Nanobody substitutions against MraZ

Target, the bacterial transcriptional regulator MraZ: MFLGTYTPKLDDKGRLTLPAKFRDALAGGLMVTKSQDHSLAVYPRAAFEQLARRASKAPRSNPEARAFLRNLAAGTDEQHPDSQGRITLSADHRRYASLSKDCVVIGAVDYLEIWDAQAWQNYQQIHEENFSAASDEALGDIF

Starting nanobody, numbered sequentially along the chain: EVQLVESGGGVVQPGGSLRLSCVASRITFSLDLMAWYRQTPGNQRDWLATILGNFMPDYADSVKGRFTVSRDNAKNTVYLQMNSLRPEDTALYYCRDVLDDYWGQGTLVTVSS

Predicted complex (target, then binder):
């Protein structure tokens, strides 16, 4: 279970330190992929495989499911965090999410999201009417 | 079974925008592989976009850059944002639960001056 909001910095080698509290959940490997909100999603390897396996249950003659899985796999980077809990974000991923030096890592229960810090602040402002007034991790999807 | 209800269709001028919604009645929506299609009279349904979970969607070349699919799992809803609409986008638009092969009833989009 991934909860909370963290503000790591992206270094000049494109590395980002993941929260230490999530190290055990990600010890078996992780997948970095693009998400619908122009952010990155970080899944534990097992959770990613479960989602991909569900899509593979589509009838074998279903070209849309096969194409989706192919594109998903091609856009996904498998990693193991280093001894300091860092992962390296590819140039393509950093471009997709428009990442600058200041990043936000958000627990989304079953996975993590990586956002550019300004983009996250803008996203929260757009959704402010759907929350009481909080824009930090204490409110998030925890309630 | 699953019920899918599309809405948001209508008449719009070329260059305009519409946002379609597809509401699913089942509680396992967050794990569903969802897709949008469209159909003109006398033709087969054309695939437009596919989305699984919160992953980046996949798009047909004909709509890339103009159409955006998204999902809101809290509302059991998939959206199709259609921008820069053209007369050839006139069609009946369907959402589909790809894994269980359920279709909605369709919502009509007409692009004309």
């Amino acid at each position: 279970m991934f909860l909370g909001t963290y503000t790591p910095k992206l270094d000049d080698k494109g590395r980002l330190t993941l929260p230490a509290k999530f190290r055990d959940a990600l010890a078996g490997g992780l997948m970095v992929t693009k998400s619908q909100d122009h952010s990155l999603a970080v899944y534990p390897r097992a959770a990613f495989e479960q989602l991909a396996r569900r899509a593979s249950k589509a009838p074998r003659s279903n070209p849309e499911a096969r194409a989706f899985l192919r594109n998903l796999a091609a856009g996904t980077d498998e990693q193991h965090p280093d001894s300091q809990g860092r992962i390296t974000l590819s140039a393509d991923h950093r471009r997709y999410a428009s990442l600058s030096k200041d990043c936000v890592v958000i627990g989304a229960v079953d996975y993590l999201e990586i956002w550019d810090a300004q983009a996250w602040q803008n996203y929260q402002q757009i959704h402010e009417e759907n929350f009481s007034a909080a824009s930090d991790e204490a409110l998030g999807d925890i309630f | 079974e699953v019920q899918l209800v599309e809405s948001g269709g209508g008449v719009v001028q070329p260059g305009g925008s519409l946002r379609l919604s597809c509401v699913a009645s089942r509680i396992t929506f967050s794990l569903d592989l969802m897709a949008w299609y469209r159909q003109t009279p006398g033709n087969q349904r054309d695939w437009l976009a596919t989305i699984l979970g919160n992953f980046m969607p996949d798009y047909a070349d004909s709509v890339k850059g103009r159409f955006t699919v998204s999902r809101d799992n809290a509302k059991n809803t998939v959206y199709l944002q259609m921008n820069s609409l053209r007369p050839e986008d006139t069609a009946l638009y369907y959402c589909r639960d790809v894994l269980d092969d359920y279709w909605g009833q369709g919502t009509l989009v007409t692009v004309s001056s």

All structures and outcomes here come from computation, not from measurements of binding.

Step 1 applied L52→V/D58→R/L99→G to the starting nanobody. In CDR2, L52 and D58 lay against target F68, and D58 hydrogen-bonded to target N71; L99 in CDR3 rested on target R54, A55 and A58. The set was predicted to be strongly deleterious. No reliable binding mode emerged, perhaps because two hydrophobic side chains shrank at once.

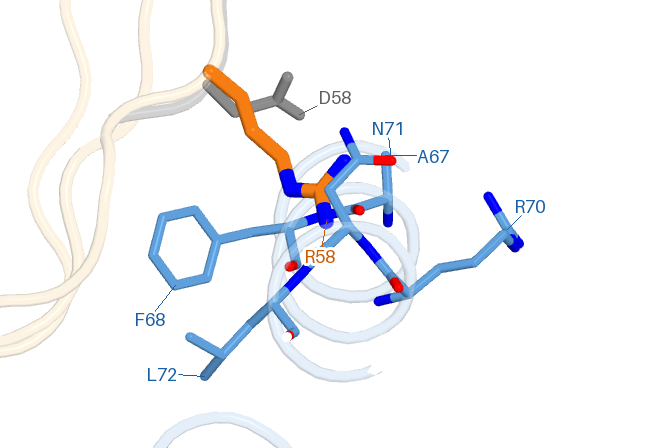
D58→R overlaid on the earlier pose near target F68 and N71, with the old side chain gray, the new one orange and target residues blue. These views use one predicted model apiece and draw its polar contacts as dashes; some don't hold up in repeat predictions, and the text doesn't count them.

Step 2 tried P57→L/R96→S. P57 sat against target Q36, while R96 only brushed target N62 and E64. This pair was predicted to be highly deleterious, leaving no dependable pose. Proline restricts the backbone, so its loss may have loosened CDR2.

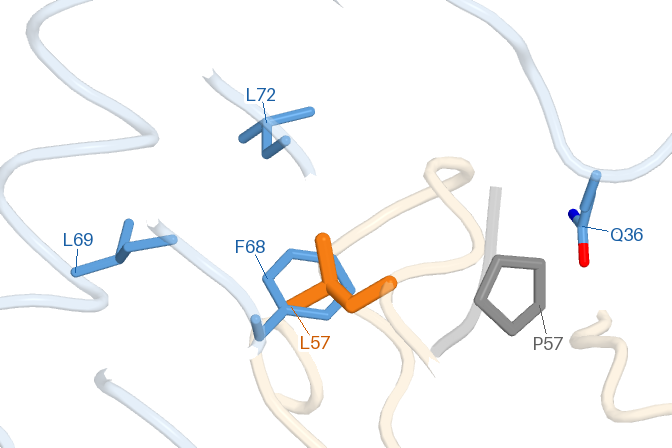
P57→L overlaid on the earlier pose near target Q36 and F68.

Step 3, D32→Y/L33→M, altered CDR1, where D32 formed a salt bridge with target R54 and L33 contacted target A65 and F68. The prediction was neutral, and the starting design remained the current lead. Y32 hardly reached R54, but M33 kept leucine's partners and added target L69. Extra hydrophobic contact may have offset the lost salt bridge.

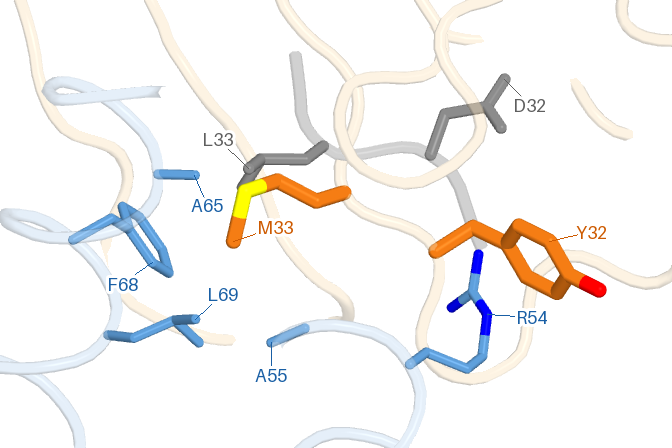
D32→Y/L33→M beside target R54, A65, F68 and L69.

Step 4 introduced N54→P/M56→K/V98→S. N54 hydrogen-bonded to target Y43 and Y111 and, backbone to backbone, to Q36. M56 had a backbone bond to target K34 and lay against it and target Y96, while V98 grazed target P59, N62 and A65. Predicted to be beneficial, the trio became the current lead. P54 kept the Q36 bond, added one to target S35 and nestled against both tyrosines, whereas K56 and S98 made only light contact. A rigid ring suiting this aromatic patch is a plausible explanation, though proline was not tested alone.

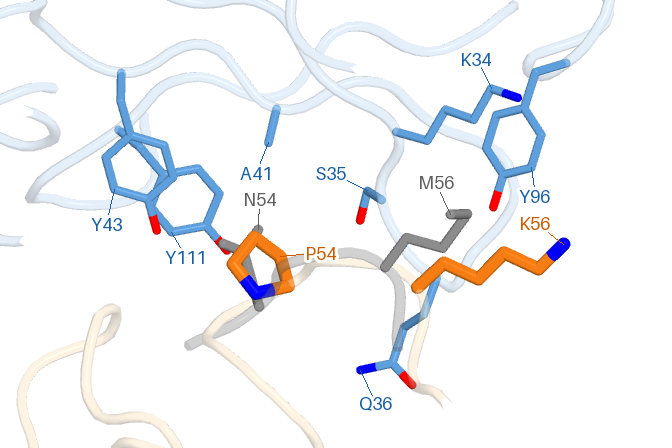
N54→P/M56→K among target K34, S35, Q36, Y43, Y96 and Y111.

Step 5 made D32→F/L33→Y in the new lead, where D32 paired with target R54 and L33 touched target A65, F68 and L69. A strongly deleterious effect was predicted. The nanobody docked differently, with F32 on target L72 and A73, and Y33 on target L69 and hydrogen-bonded to the backbone of target S56. Two aromatic rings probably could not fit the original arrangement.

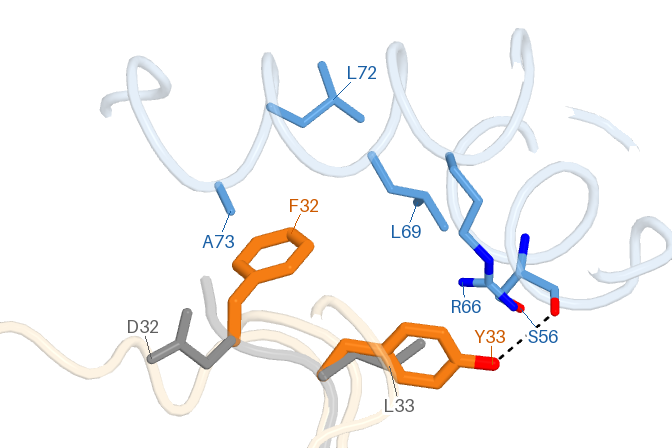
D32→F/L33→Y near target S56, L69, L72 and A73, with the old binder overlaid on the new pose.

Step 6 combined R26→H/D32→Y/R96→K. R26 had no persistent partner, D32 held the salt bridge to target R54, and R96 skimmed target N62. The combination was predicted to be deleterious. H26 and K96 changed little, while Y32 again made only marginal contact with R54. Losing the charge pair, this time without M33 to compensate, seems the likeliest cause.

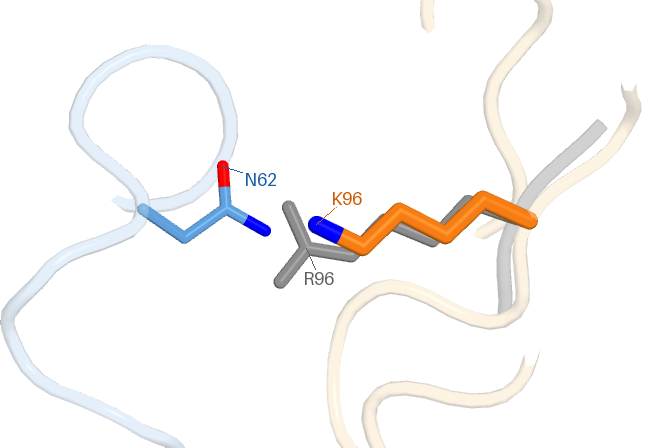
R96→K next to target N62.

Step 7 was K56→R/L99→R. K56 loosely touched target K34, S35, Q36, F68 and Y96, and L99 lay on target R54 and A55. Together these were predicted to be neutral and were not carried forward. R56 regained the K34 backbone bond and settled on Y96, and R99 contacted target R54 and K57. Each arginine also sat near a positive target residue, so repulsion may have cancelled the gains.

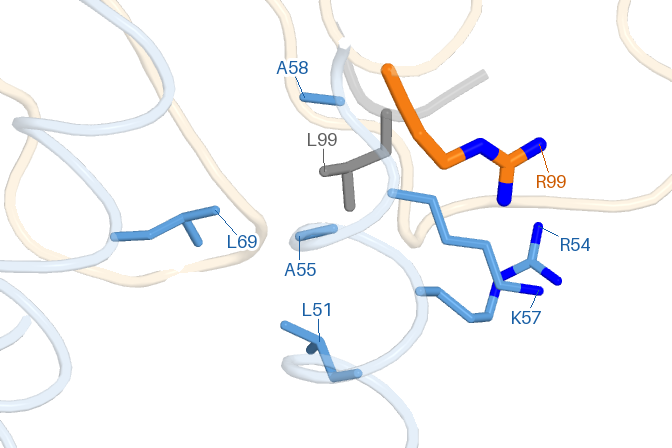
L99→R near target R54, A55 and K57.

Step 8 paired P57→T/S98→V. P57 rested on target Q36, and S98 lightly contacted target A58, P59, N62 and A65. The result was predicted to be severely deleterious, with no convincing pose. Since the starting design had accommodated V98, suspicion fell on the proline's removal, as in step 2.

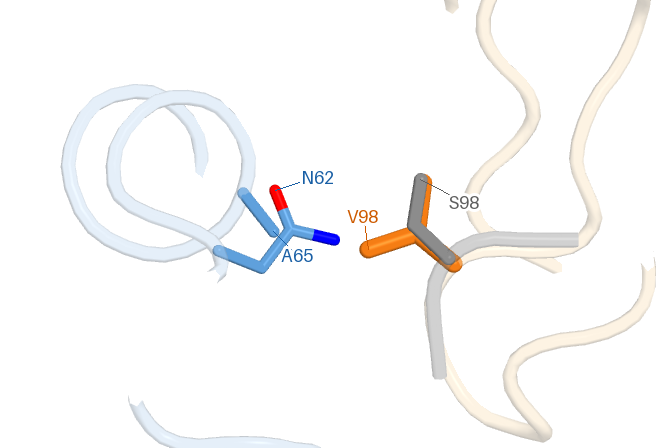
S98→V overlaid on the earlier pose near target N62 and A65.

Step 9 tested L31→Y/D32→G/G53→E. L31 touched target Y43 and A47 and made a backbone hydrogen bond to target R54, the salt-bridge partner of D32; G53 grazed target Q36. These substitutions were predicted to be deleterious. E53 gained a hydrogen bond to Q36, but Y31 only skimmed target R54 and D110, and G32 had no lasting contact. One new bond apparently could not replace CDR1's hold on the target.

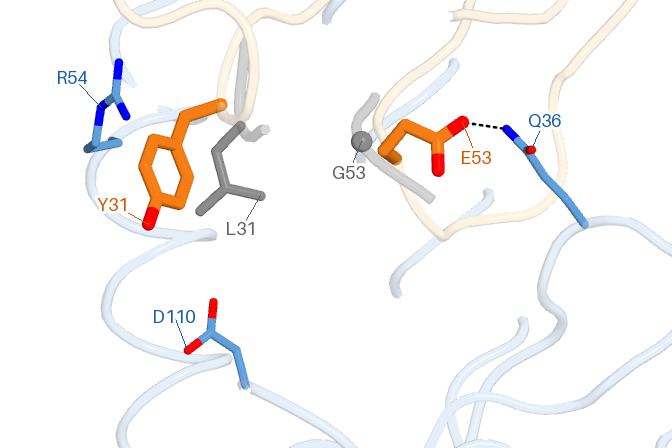
L31→Y/G53→E near target Q36, R54 and D110, with the old binder overlaid on the new pose.

Step 10 brought D32→Y/L33→Y/L52→N. Besides D32's pairing with target R54, this involved L33 on target A65, F68 and L69, and L52 on target L51 and F68. The prediction was strongly deleterious, and no pose could be trusted. Polar asparagine likely suited that greasy surface poorly, and two aromatics at 32 and 33 had already fared badly.

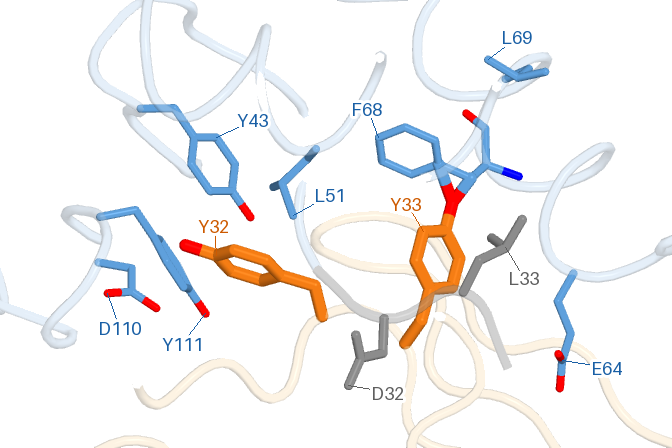
D32→Y/L33→Y with target L51, F68 and L69.

Step 11 made L31→W/K56→M. L31 lay against target Y43 and A47, with its backbone bonded to target R54, while K56 had only glancing contacts around target K34 and Q36. The pair was predicted to be beneficial and became the current lead. W31 retained leucine's contacts, the restored M56 settled on Q36, and binder F55 gained a backbone bond to Q36. The broader indole may have covered its patch better, and methionine removed a positive charge near K34, but their contributions were not separated.

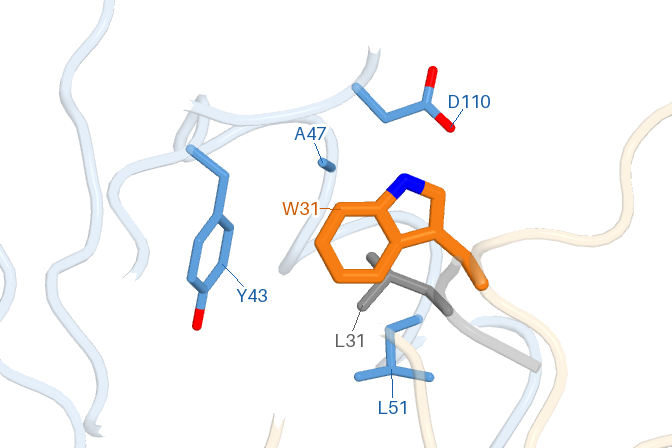
L31→W beside target Y43, A47, L51 and D110.

Step 12 applied L52→I/F55→D to this lead. L52 contacted target L51 and F68, and F55 sat among target T33, Y43 and L72. This was predicted to be highly deleterious. No credible complex formed, most plausibly because a carboxylate replaced a ring in a largely hydrophobic pocket.

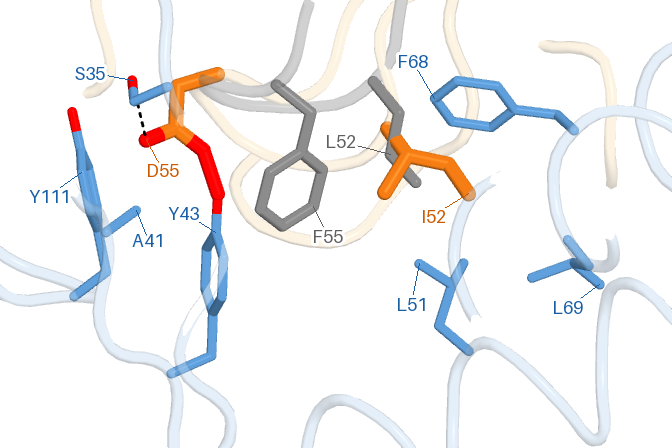
L52→I/F55→D with target Y43, L51 and F68.

Step 13 tried R26→Y/L33→V/G53→A. R26 made no regular contact, L33 touched target A65, F68 and L69, and G53 brushed target Q36. The three were predicted to be strongly deleterious. Neither Y26 nor A53 engaged the target, and V33 only grazed target L51, A65 and L69. Valine was probably too short, although replacing glycine may also have strained CDR2.

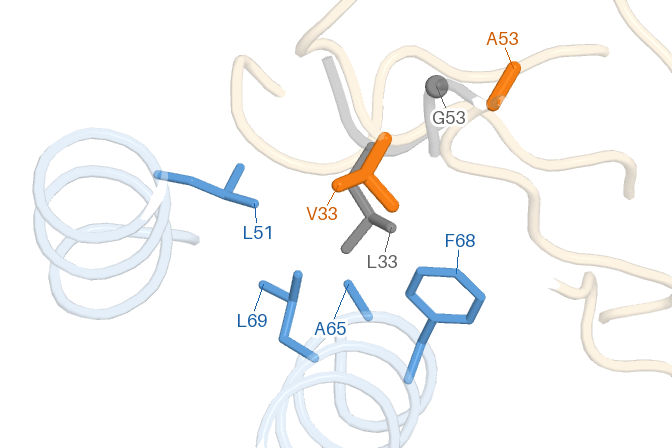
L33→V/G53→A with target L51, A65, F68 and L69.

Step 14, L33→E/F55→W, changed the leucine on target A65, F68 and L69 and the phenylalanine on target T33, Y43 and L72. A severely deleterious outcome was predicted, without a dependable pose. Either a charge on the hydrophobic helix face or an oversized ring in the pocket could have been responsible.

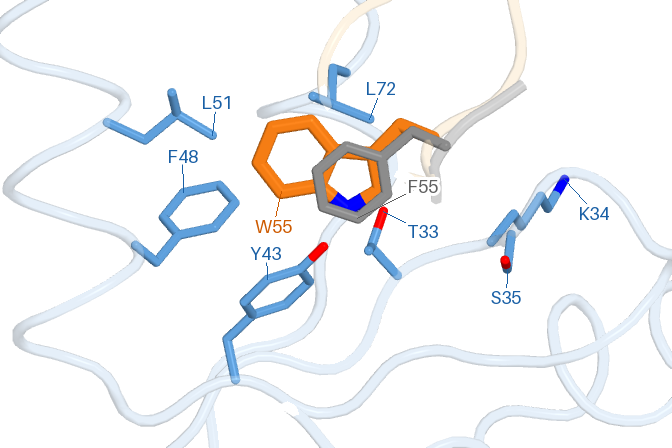
F55→W among target T33, Y43, F48 and L72.

Step 15 introduced W31→A/P54→L. W31 covered target Y43 and A47, while P54 lay against target S35 and Y111 with a backbone bond to Q36. The pair was predicted to be strongly deleterious. A31 merely brushed target R54. L54 kept the Q36 bond but lost its fit against S35 and Y111, and binder L33 slipped off target F68 and L69. Reduced bulk and rigidity may both have mattered.

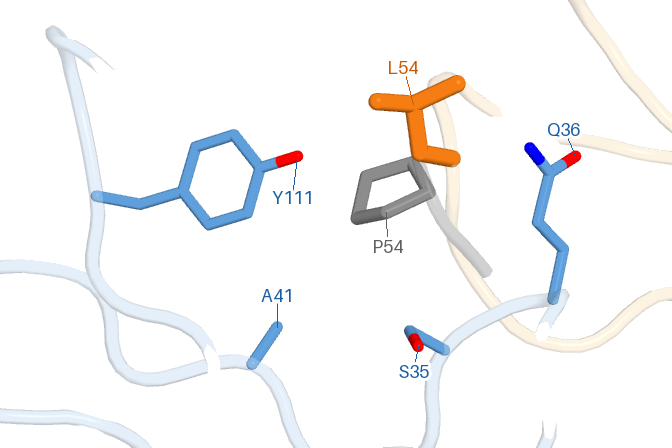
P54→L near target S35, Q36 and Y111.

Step 16 combined P54→E/D58→Y/S98→Y. P54 contacted target S35, Q36 and Y111, D58 leaned on target F68, and S98 had light contacts around target N62. The prediction was highly deleterious. E54 hydrogen-bonded to S35 and Q36, Y58 touched F68 and target N71, and Y98 met target N62 and A65. These contacts did not explain the decline, though E54's closeness to target E113 and the loss of binder F55's bond to Q36 may have contributed.

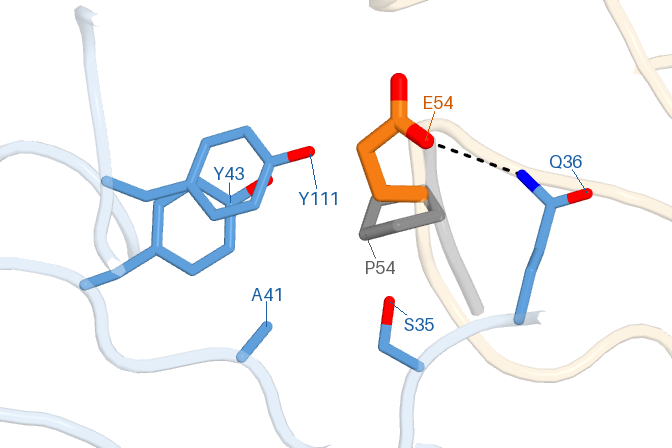
P54→E near target S35, Q36, Y43 and Y111.

Step 17 tested S30→N/F55→L. S30 hydrogen-bonded to target D110, and F55 contacted target T33, Y43 and L72 while its backbone bonded to Q36. This was predicted to be strongly deleterious. L55 kept the three side-chain partners, but the pose shifted and both hydrogen bonds disappeared, as did a salt bridge from binder D100 to target R54. Either substitution could have disturbed the alignment.

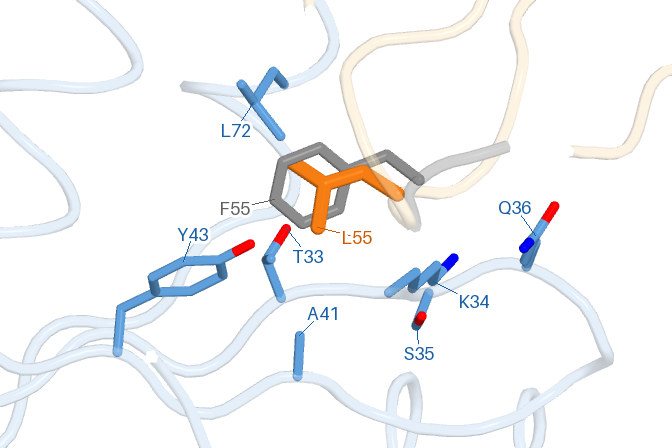
F55→L among target T33, Q36, Y43 and L72.

Step 18 made W31→L/L52→M/M56→Y. W31 engaged target Y43, A47 and R54, L52 touched target L51 and F68, and M56 lay on target Q36. The set was predicted to be severely deleterious. M52 added target L69, and Y56 reached target Y96 and the K34 backbone, but L31 held only Y43. With binder F55 and P57 also losing Q36, the new contacts apparently did not repay those lost.

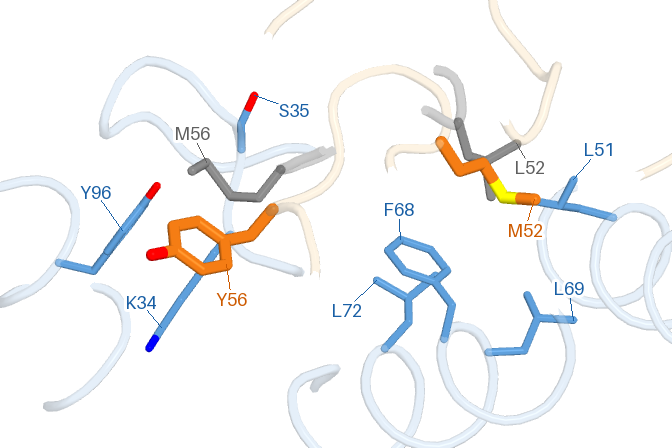
L52→M/M56→Y near target K34, L51, F68, L69 and Y96.

The best design overall was the step 11 lead, carrying L31→W/N54→P/V98→S relative to the start. It had a confidently modelled interface and was predicted to be far better than the starting nanobody.

Final sequence: EVQLVESGGGVVQPGGSLRLSCVASRITFSWDLMAWYRQTPGNQRDWLATILGPFMPDYADSVKGRFTVSRDNAKNTVYLQMNSLRPEDTALYYCRDSLDDYWGQGTLVTVSS

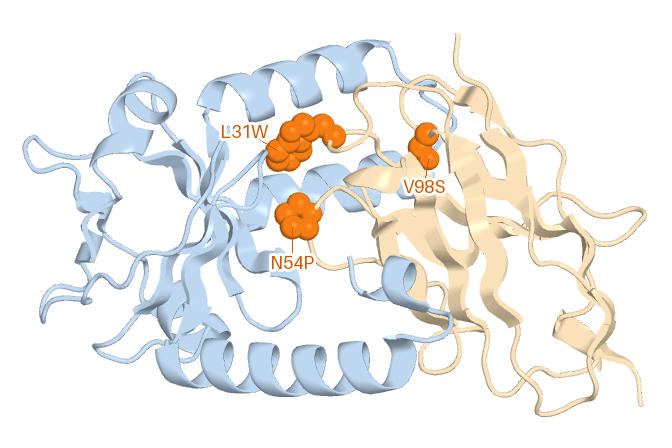
The final complex, with the target pale blue, the binder pale orange and side chains differing from the start as orange spheres.

Although substitutions were never tested singly, the predictions favored a consistent pattern. In CDR1, they favored a large hydrophobic residue at 31 against target Y43 and A47, aspartate at 32 facing target R54, and leucine or methionine at 33 on target A65, F68 and L69. In CDR2, they favored leucine at 52 on target L51 and F68, prolines at 54 and 57 around target Q36, and phenylalanine at 55 among target T33, Y43 and L72, with the backbones of 54 and 55 bonded to Q36. Binder S30 and D100 added polar support at target D110 and R54.

The predictions disfavored sets that put charged or polar groups at 33, 52 or 55, shortened 31 or 33, placed aromatics at both 32 and 33, or replaced either proline. New contacts elsewhere seldom compensated for disturbing these positions.